A tryptophan on a strand, in a largely nonpolar surface that also carries two arginines, marks the site considered here. The target is a PD-(D/E)XK endonuclease-like domain-containing protein from Alphaproteobacteria, and the binder is a nanobody. All structures and binding outcomes below are computed, not measured.

Target sequence: MAMPELAPVFSLSAMAEVSVAGAVDGAGVAGQIDRLLVDETKVIVADFKTGARPSVTPADYHRQMALYAALLEQIYPDREVVTWLVWTEDRSVEEIDRAARDAALAALAPG

Starting nanobody: QVQLQESGGGLVQPGGSLTLSCAASGYTDDKYIIGWFRQAPGKENEGVAAIILLPDFTTYADSVKGRFTISRDNAKDTVYLRMNSLKPEDTAIYYCASGHLADLETGENIYWGQGTQVTVSS

Computed backbone of the complex, before any changes:
């Protein structure tokens, strides 16, 4: 086996750089998802951040992932949406759960 | 450190079935992908199927969809590749490999098993 050839290991797992656009609560949303994985029951949205995971994840990152998740729930209403921030330097994977996503969307409302 | 050990290869007739196992140890969290790869003589290595350990997300090469199933046993950290309707072109050395999702873009820290031969002959 060619020892260090890495693309074959991960080439089956994800669509890369997927453009999305739509509306969430009447507001337009557009962006590009780093990796999107879809099977019959789940959708995984993964966004890769250069650097190490900060002690406090920026609210903007939670907001971005919450908006992507809301759009994907419209597109795939019968699937569970899972969202990850992947921090490349310290190799940590941060899941942003449904409660955190809901809080981030609520924080976008006036007041 | 991650260690992988394949088993279950062998000789089978066309149309037959075989199940490969990959016993894994040494994971530091639940964010690993495990994949099966194969290499036939004189051909490039190709991905066959992969599973992300949690949640159990699975994906397959087009050439094996509907015939092969990847699964895992949560109690034993073992990943299986059930291969049905085998064809002579499935003949290859099959390897399991694993890496952390954070290494997906760089390809560092990929662990490989030793390989197990699958031969499909009429």
């Amino acid at each position: 086996m060619a020892m260090p050839e890495l693309a074959p290991v991960f080439s089956l797992s994800a669509m890369a750089e997927v453009s999305v656009a739509g509306a969430v609560d009447g507001a337009g949303v557009a962006g590009q998802i780093d990796r999107l994985l879809v099977d019959e029951t789940k959708v995984i949205v993964a966004d890769f951040k250069t650097g190490a995971r900060p002690s406090v994840t920026p609210a903007d990152y939670h907001r971005q992932m919450a908006l992507y998740a809301a759009l994907l729930e419209q597109i795939y209403p019968d699937r569970e949406v899972v969202t990850w921030l992947v921090w490349t330097e310290d190799r940590s994977v941060e899941e942003i759960d449904r409660a955190a996503r809901d809080a981030a969307l609520a924080a976008l409302a006036p007041g | 450190q991650v260690q992988l050990q394949e088993s279950g290869g062998g000789l089978v007739q066309p149309g037959g079935s075989l199940t490969l196992s990959c016993a894994a140890s040494g994971y530091t969290d639940d964010k690993y992908i495990i994949g099966w790869f194969r290499q036939a003589p004189g051909k490039e290595n190709e991905g066959v199927a992969a599973i992300i350990l949690l949640p159990d997300f699975t994906t397959y090469a087009d050439s094996v969809k509907g015939r092969f199933t990847i699964s895992r046993d949560n109690a034993k950290d073992t990943v299986y590749l059930r291969m049905n309707s085998l064809k002579p072109e499935d003949t290859a050395i099959y390897y399991c490999a694993s890496g952390h999702l954070a290494d997906l873009e760089t390809g560092e820290n990929i662990y490989w098993g030793q390989g197990t031969q699958v031969t499909v002959s009429s």

Numbering runs sequentially along each chain, with no antibody scheme. In the starting model, the nanobody's CDR2 loop lies against target Leu37, Ile44 and Trp84, while CDR3 reaches target Phe10, Phe48, Arg35 and Arg91. Every edit is in the nanobody, and each mutant is compared with the parent sequence, meaning the best design so far.

## Positions 56 and 100

What does D56W/H100I do to the starting design? It gives a predicted loss. In the parent sequence, CDR2's Asp56 makes a backbone hydrogen bond with target Lys42, and CDR3's His100 rests against target Arg91. Both polar side chains become hydrophobic, which may suit these charged neighbours poorly, but the mutant cannot be placed reliably enough to tell.

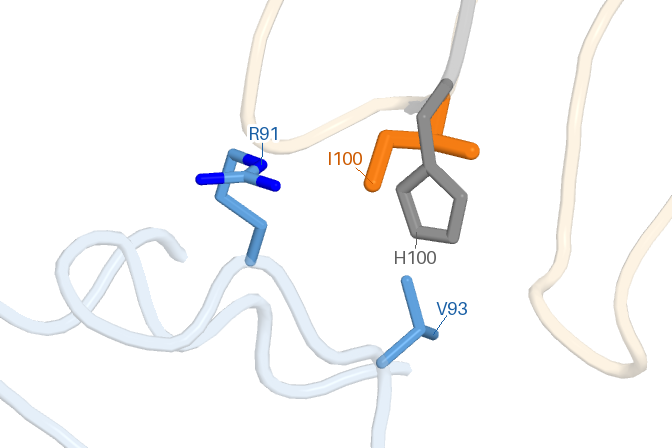
H100I beside target Arg91 and Val93, with the old side chain gray, the new one orange and target residues blue. Each close-up shows one of several predicted models, with close polar atoms joined by dashes; the text counts only contacts that most of the models share.

## Two larger CDR3 residues

Is there room for A102M/L104Y? The pair is expected to hurt. Binder Ala102 sits against target Arg91, and binder Leu104 among target Phe10, Arg35 and Phe48. Crowding is a plausible cause, though no dependable model of the complex emerges.

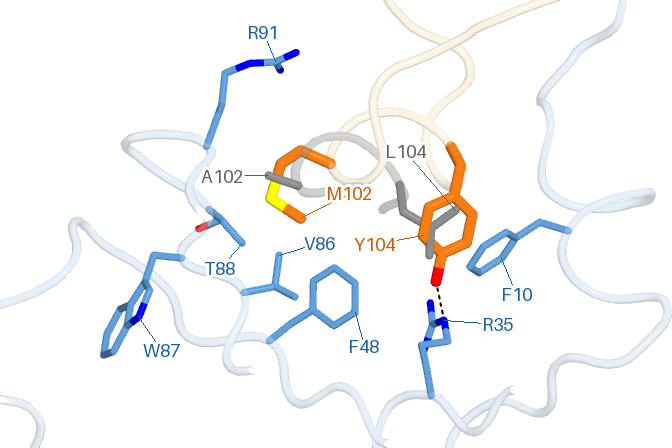
L104Y and A102M near target Phe10, Arg35, Phe48 and Arg91.

## The acids of CDR3

How does D103R/E105M fare? The result is a predicted loss. Binder Asp103 and Glu105 form salt bridges with target Arg91 and Arg35, respectively. Both acids disappear, and the new arginine could repel target Arg91, but the mutant's placement is too uncertain to confirm this.

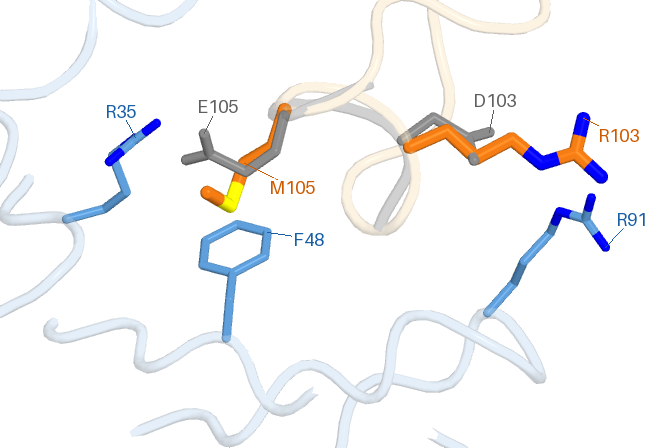
E105M and D103R with target Arg35, Phe48 and Arg91.

## Positions 55, 57 and 107

What follows from P55L/F57Y/G107F? A large loss is predicted. In CDR2, Pro55 touches target Lys42, Ile44 and Trp84, and Phe57 covers target Leu37, Val38, Asp39 and Ile44. CDR3's Gly107 has no stable contact. With no reliable binding arrangement for the mutant, the cause stays open.

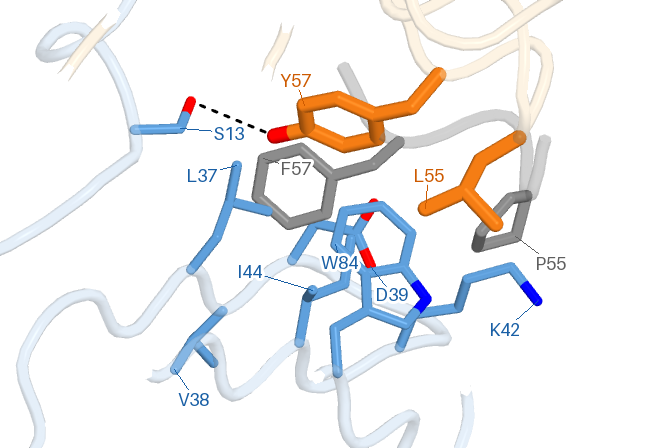
F57Y and P55L near target Leu37, Asp39, Ile44 and Trp84.

## Positions 56, 58 and 105

Does D56S/T58Y/E105L change the outlook? It brings a predicted gain and becomes the parent sequence. Binder Ser56 keeps the backbone hydrogen bond with target Lys42, and Tyr58 adds one with target Asp39, which threonine only grazed. Binder Leu105 trades the salt bridge with target Arg35 for a backbone hydrogen bond and packing, while still touching target Phe48. Binder Pro55 slips off target Ile44. The acid at 105 appears dispensable, although no single edit can take the credit.

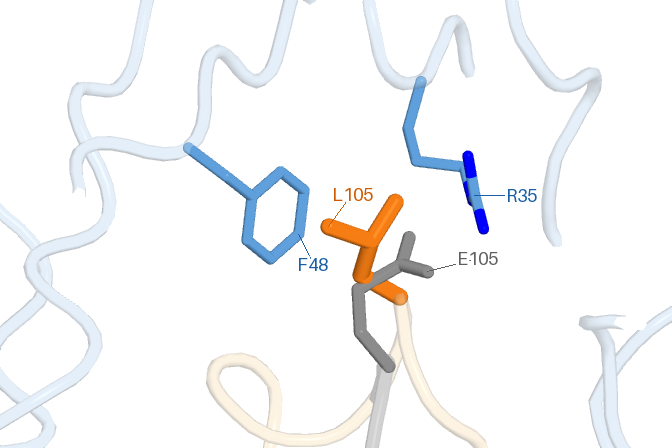
E105L beside target Arg35 and Phe48.

## Positions 31, 54 and 55

And K31G/L54V/P55F? This combination is expected to help, and it is carried forward. Binder Phe55 spreads over target Leu37, Ile44, Ala46 and Trp84, where proline reached only Lys42 and Trp84. A broad ring plausibly suits this nonpolar patch. Binder Val54 also settles against target Trp84, which leucine scarcely met, and Tyr32 gains a hydrogen bond to target Arg91.

Some contacts go: binder position 31 leaves target Val93, Tyr58 loses its bond with target Asp39, and Leu101 leaves target Trp84.

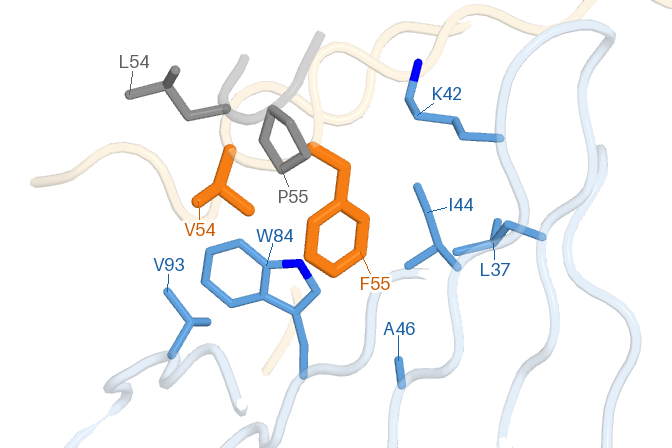
P55F and L54V with target Leu37, Ile44, Ala46 and Trp84.

## The flanks of CDR3

What comes of G99Q/I110V? Predicted binding is about unchanged, so the parent sequence stays. Both new side chains touch target Leu6, where the old residues have no lasting contact, but binder Tyr32 loses its hydrogen bond to target Arg91. These changes may offset each other.

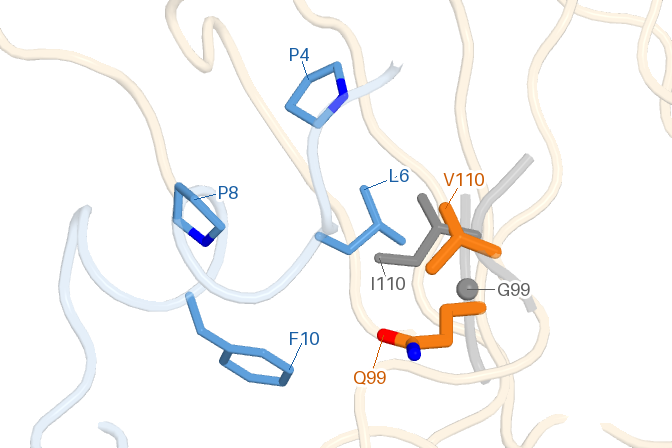
I110V and G99Q near target Leu6, Pro8 and Phe10.

## Positions 32 and 99

What if the edits are Y32D/G99Q? Here a gain is predicted, and both are kept. CDR1's Asp32 gives up the tyrosine's hydrogen bond to target Arg91, and neither it nor binder Gln99 holds a steady contact. The contacts do not explain the improvement.

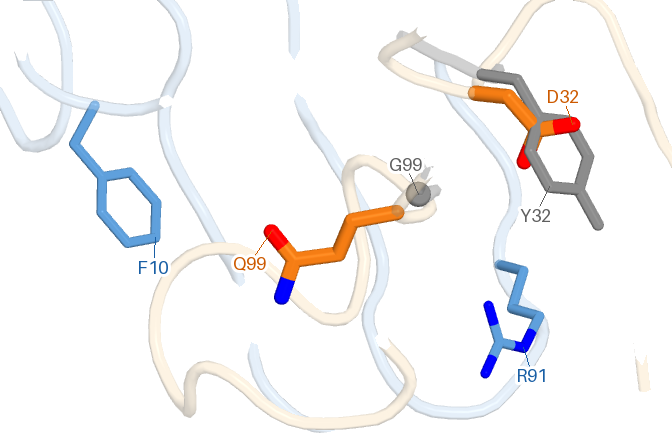
G99Q and Y32D with target Phe10 and Arg91.

## Positions 53, 58 and 103

Where does L53P/Y58T/D103E lead? To a predicted gain, making this mutant the parent sequence. Binder Glu103 preserves the salt bridge with target Arg91 using a longer side chain. CDR2's Pro53 and the restored Thr58 make no persistent contact, nor did the residues they replace. Better reach or a stiffer loop could contribute, but the contacts cannot say.

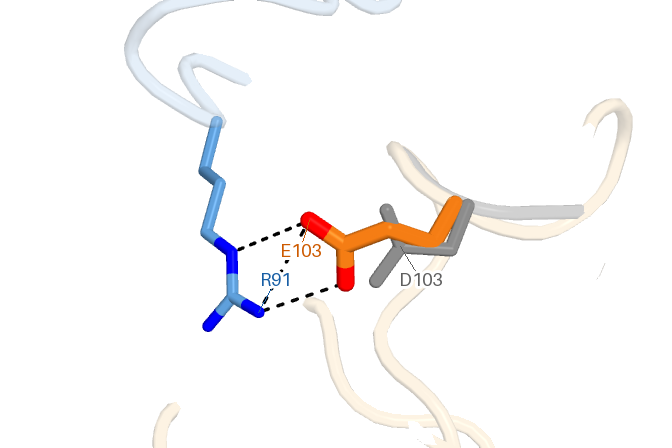
D103E beside target Arg91.

## Positions 99, 100 and 110

How is Q99I/H100D/I110L received? It is expected to hurt badly. In the parent sequence, binder His100 lies against target Arg91, Ile110 touches target Ala7, and Gln99 has no regular partner. An acid near arginine might look attractive, yet this mutant yields no trustworthy complex, leaving the cause unresolved.

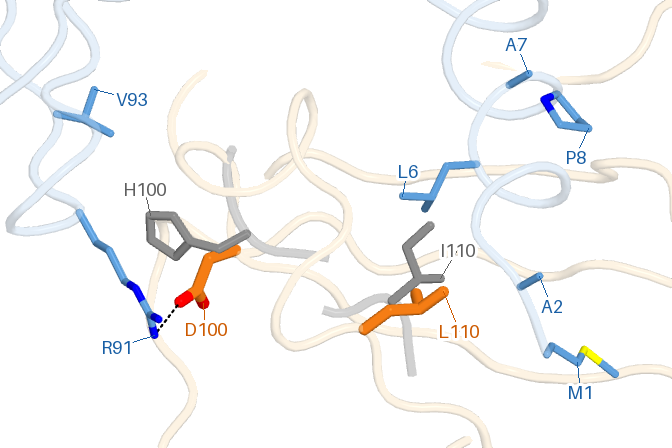
I110L and H100D near target Leu6, Ala7 and Arg91.

## Positions 55, 103 and 104

What happens with F55M/E103D/L104G? A loss is predicted. Binder Met55 retains target Ile44 and Trp84 but misses Leu37 and Ala46. Binder Gly104 makes a backbone hydrogen bond with target Arg35 but cannot replace leucine's packing on Phe10, Arg35 and Phe48. Binder Asp103 still pairs with target Arg91, so reduced nonpolar coverage seems the likelier cause.

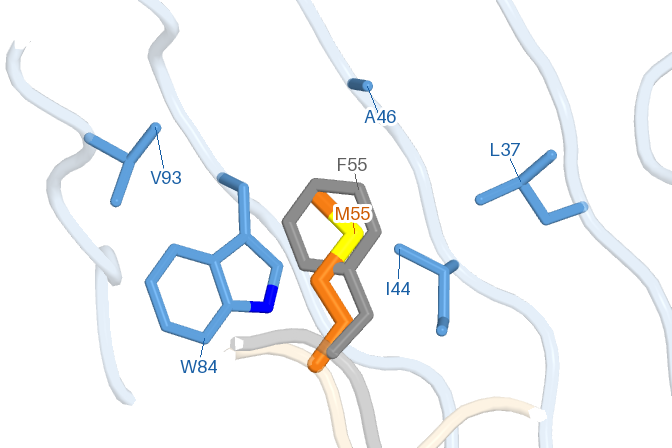
F55M with target Leu37, Ile44, Ala46 and Trp84.

## Three smaller hydrophobes

Can F57L/L101V/L105V stand in for the larger residues? The prediction is a large loss. Binder Leu57 keeps target Leu37 and Asp39 but loses Ile44. In CDR3, Val105 still meets target Phe48, and Val101, like leucine, only skims the surface. Binder Phe55 also leaves target Ala46, and Thr59 loses its hydrogen bond to target Ser13, suggesting a looser CDR2 fit.

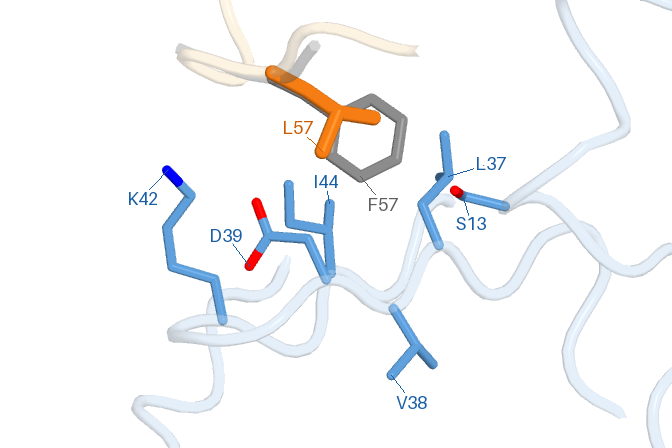
F57L near target Leu37, Asp39 and Ile44.

## Serine and alanine

What is the effect of F55S/L104A? This pair is expected to hurt substantially. Of the phenylalanine's partners, binder Ser55 keeps only target Trp84, while binder Ala104 keeps only target Phe10. Small side chains probably leave both patches underfilled, despite new contacts such as binder Leu101 on target Trp84.

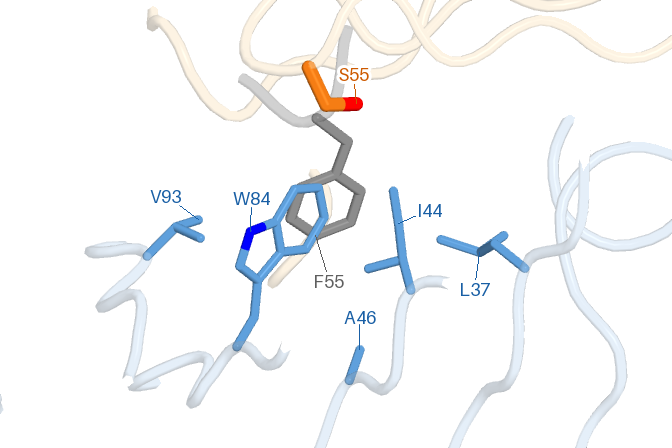
F55S with target Leu37, Ile44, Ala46 and Trp84.

## Histidines and a threonine

How about T59H/L104H/I110T? A large predicted loss follows, and the nanobody shifts on the target. Binder His59 loses threonine's packing on target Leu12 and its hydrogen bond to Ser13. Binder His104 bonds to the backbone of target Leu12 and still touches Arg35, but leaves Phe10 and Phe48. Binder Thr110 lets go of target Ala7. The new hydrogen bond apparently cannot repay these losses.

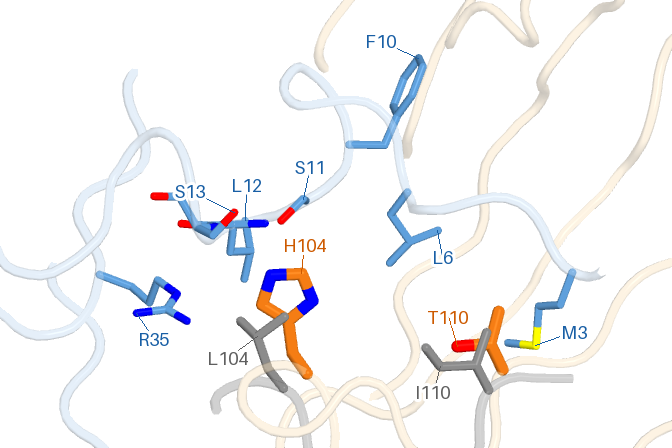
L104H and I110T near target Leu6, Phe10, Leu12 and Arg35.

## Positions 55, 97 and 104

What does F55L/A97F/L104V offer? It comes out as a predicted loss. Binder Leu55, like methionine, misses target Leu37 and Ala46, and Val104 no longer reaches target Arg35. Binder Phe97 adds a contact with target Pro8, but Ile33 and Ile52 both leave target Phe10. Staying hydrophobic seems insufficient when the shape changes.

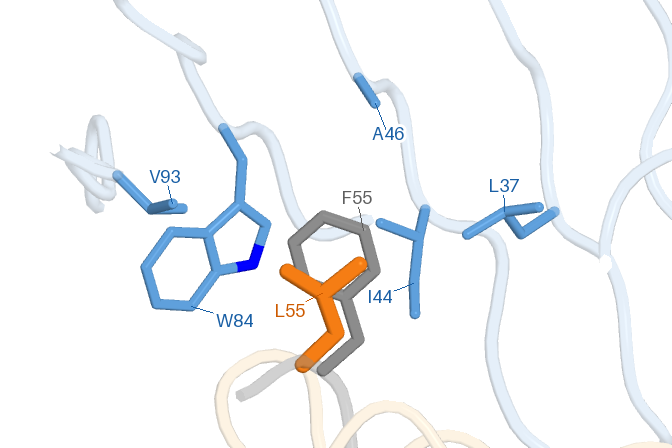
F55L beside target Leu37, Ile44, Ala46 and Trp84.

## Along CDR2

How does the interface respond to A50T/F57S/T59L? With a large predicted loss. Binder Ser57 exchanges the ring's packing for a hydrogen bond to target Asp39. Binder Leu59 reaches target Ser13, Leu37 and Asp39, but leaves Leu12 and cannot make threonine's hydrogen bond. Binder position 50 remains marginal. Since binder Phe55 also loses target Leu37 and Ala46, the ring at 57 may help seat its neighbour.

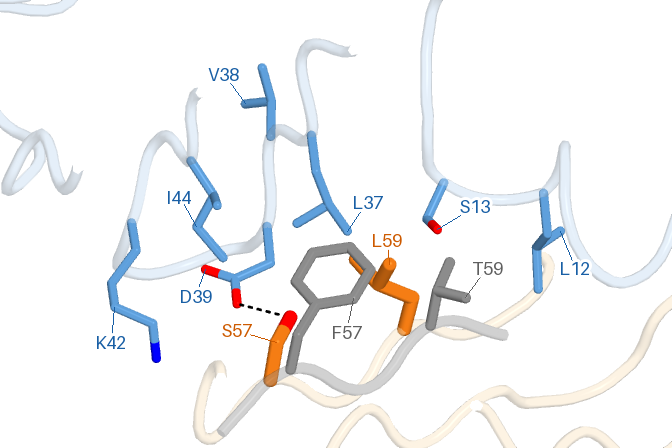
F57S and T59L with target Leu12, Ser13, Leu37 and Asp39.

## Positions 54, 55 and 106

What results from V54L/F55D/T106S? These edits are expected to hurt greatly. Binder Asp55 forms a salt bridge and a backbone hydrogen bond with target Lys42, but loses Leu37 and Ala46 and puts a charge against Ile44 and Trp84, which is probably costly. Binder Ser56 loses its own bond with target Lys42. Binder Leu54 keeps target Trp84 and Val93, and position 106 still has no steady partner.

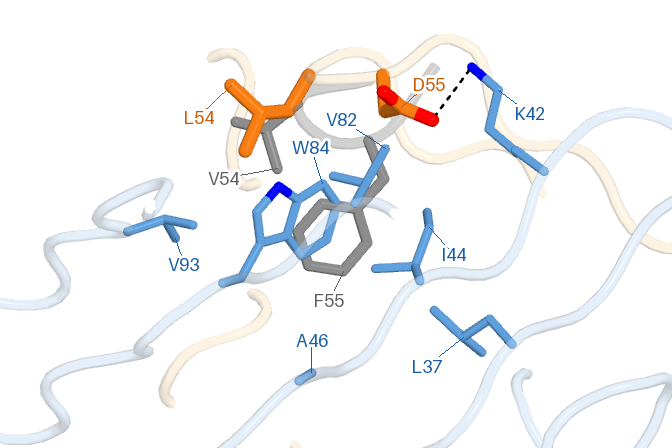
F55D and V54L near target Lys42, Ile44, Trp84 and Val93.

## Positions 33, 105 and 109

Where does I33V/L105D/N109P leave the design? At a large predicted loss. CDR1's Val33 touches target Val9 instead of Phe10. Binder Asp105 forms a salt bridge with target Arg35, but both it and Leu104 leave target Phe48. Binder Pro109 loses asparagine's faint contact with target Arg91. Covering the aromatic rings may matter more than pairing that charge, though proline could also distort CDR3.

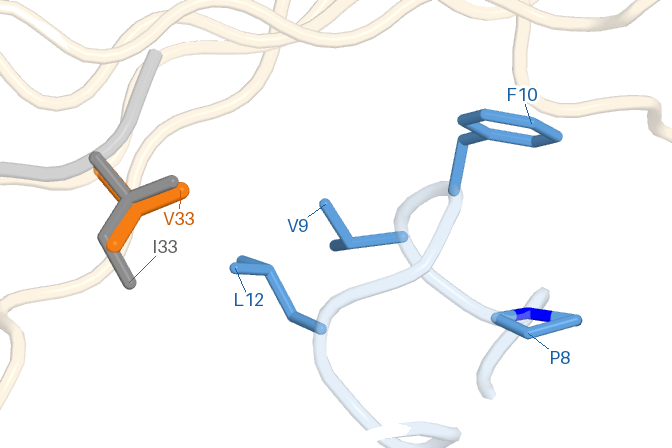
I33V with target Val9 and Phe10.

## Redistributing bulk in CDR3

What about L101F/L105A/I110T? Again, a large loss is predicted. Binder Phe101 contacts target Arg35, Leu37, Ala46, Phe48 and Val86, far more than leucine manages. However, binder Ala105 and Leu104 lose target Phe48, Phe55 loses target Ala46, and Thr110 loses target Ala7. The new ring may be displacing its neighbours.

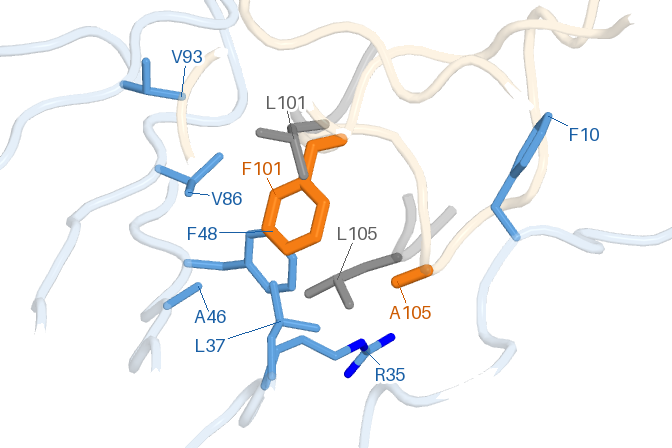
L101F and L105A near target Arg35, Leu37, Ala46 and Phe48.

## What the target asks of a binder

The best design overall is the parent sequence established by L53P/Y58T/D103E. It differs from the start by K31G/Y32D/L53P/L54V/P55F/D56S/G99Q/D103E/E105L and shows a large predicted gain, with moderate confidence in the modelled interface.

Final nanobody: QVQLQESGGGLVQPGGSLTLSCAASGYTDDGDIIGWFRQAPGKENEGVAAIIPVFSFTTYADSVKGRFTISRDNAKDTVYLRMNSLKPEDTAIYYCASQHLAELLTGENIYWGQGTQVTVSS

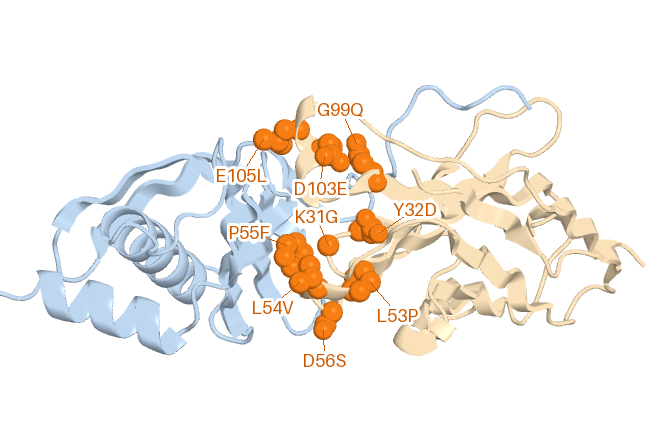
The whole final complex, with the target pale blue, the binder pale orange and side chains that differ from the start as orange spheres.

Because every mutant combines edits, the preferences at individual positions are inferences. The predictions favor phenylalanines at binder positions 55 and 57, together covering target Leu37, Ile44, Ala46 and Trp84, with Val54 alongside. They favor leucines at binder positions 104 and 105 against target Phe48, with Leu104, Ile33 and Ile52 on target Phe10.

Among polar contacts, they favor an acid at binder position 103 and histidine at 100 beside target Arg91, a backbone hydrogen bond from binder position 56 to target Lys42, and threonine at 59 by target Leu12 and Ser13.

They disfavor shrinking the central hydrophobic side chains, adding bulk at binder positions 101, 102 or 104, and trading nonpolar coverage for a new hydrogen bond or salt bridge.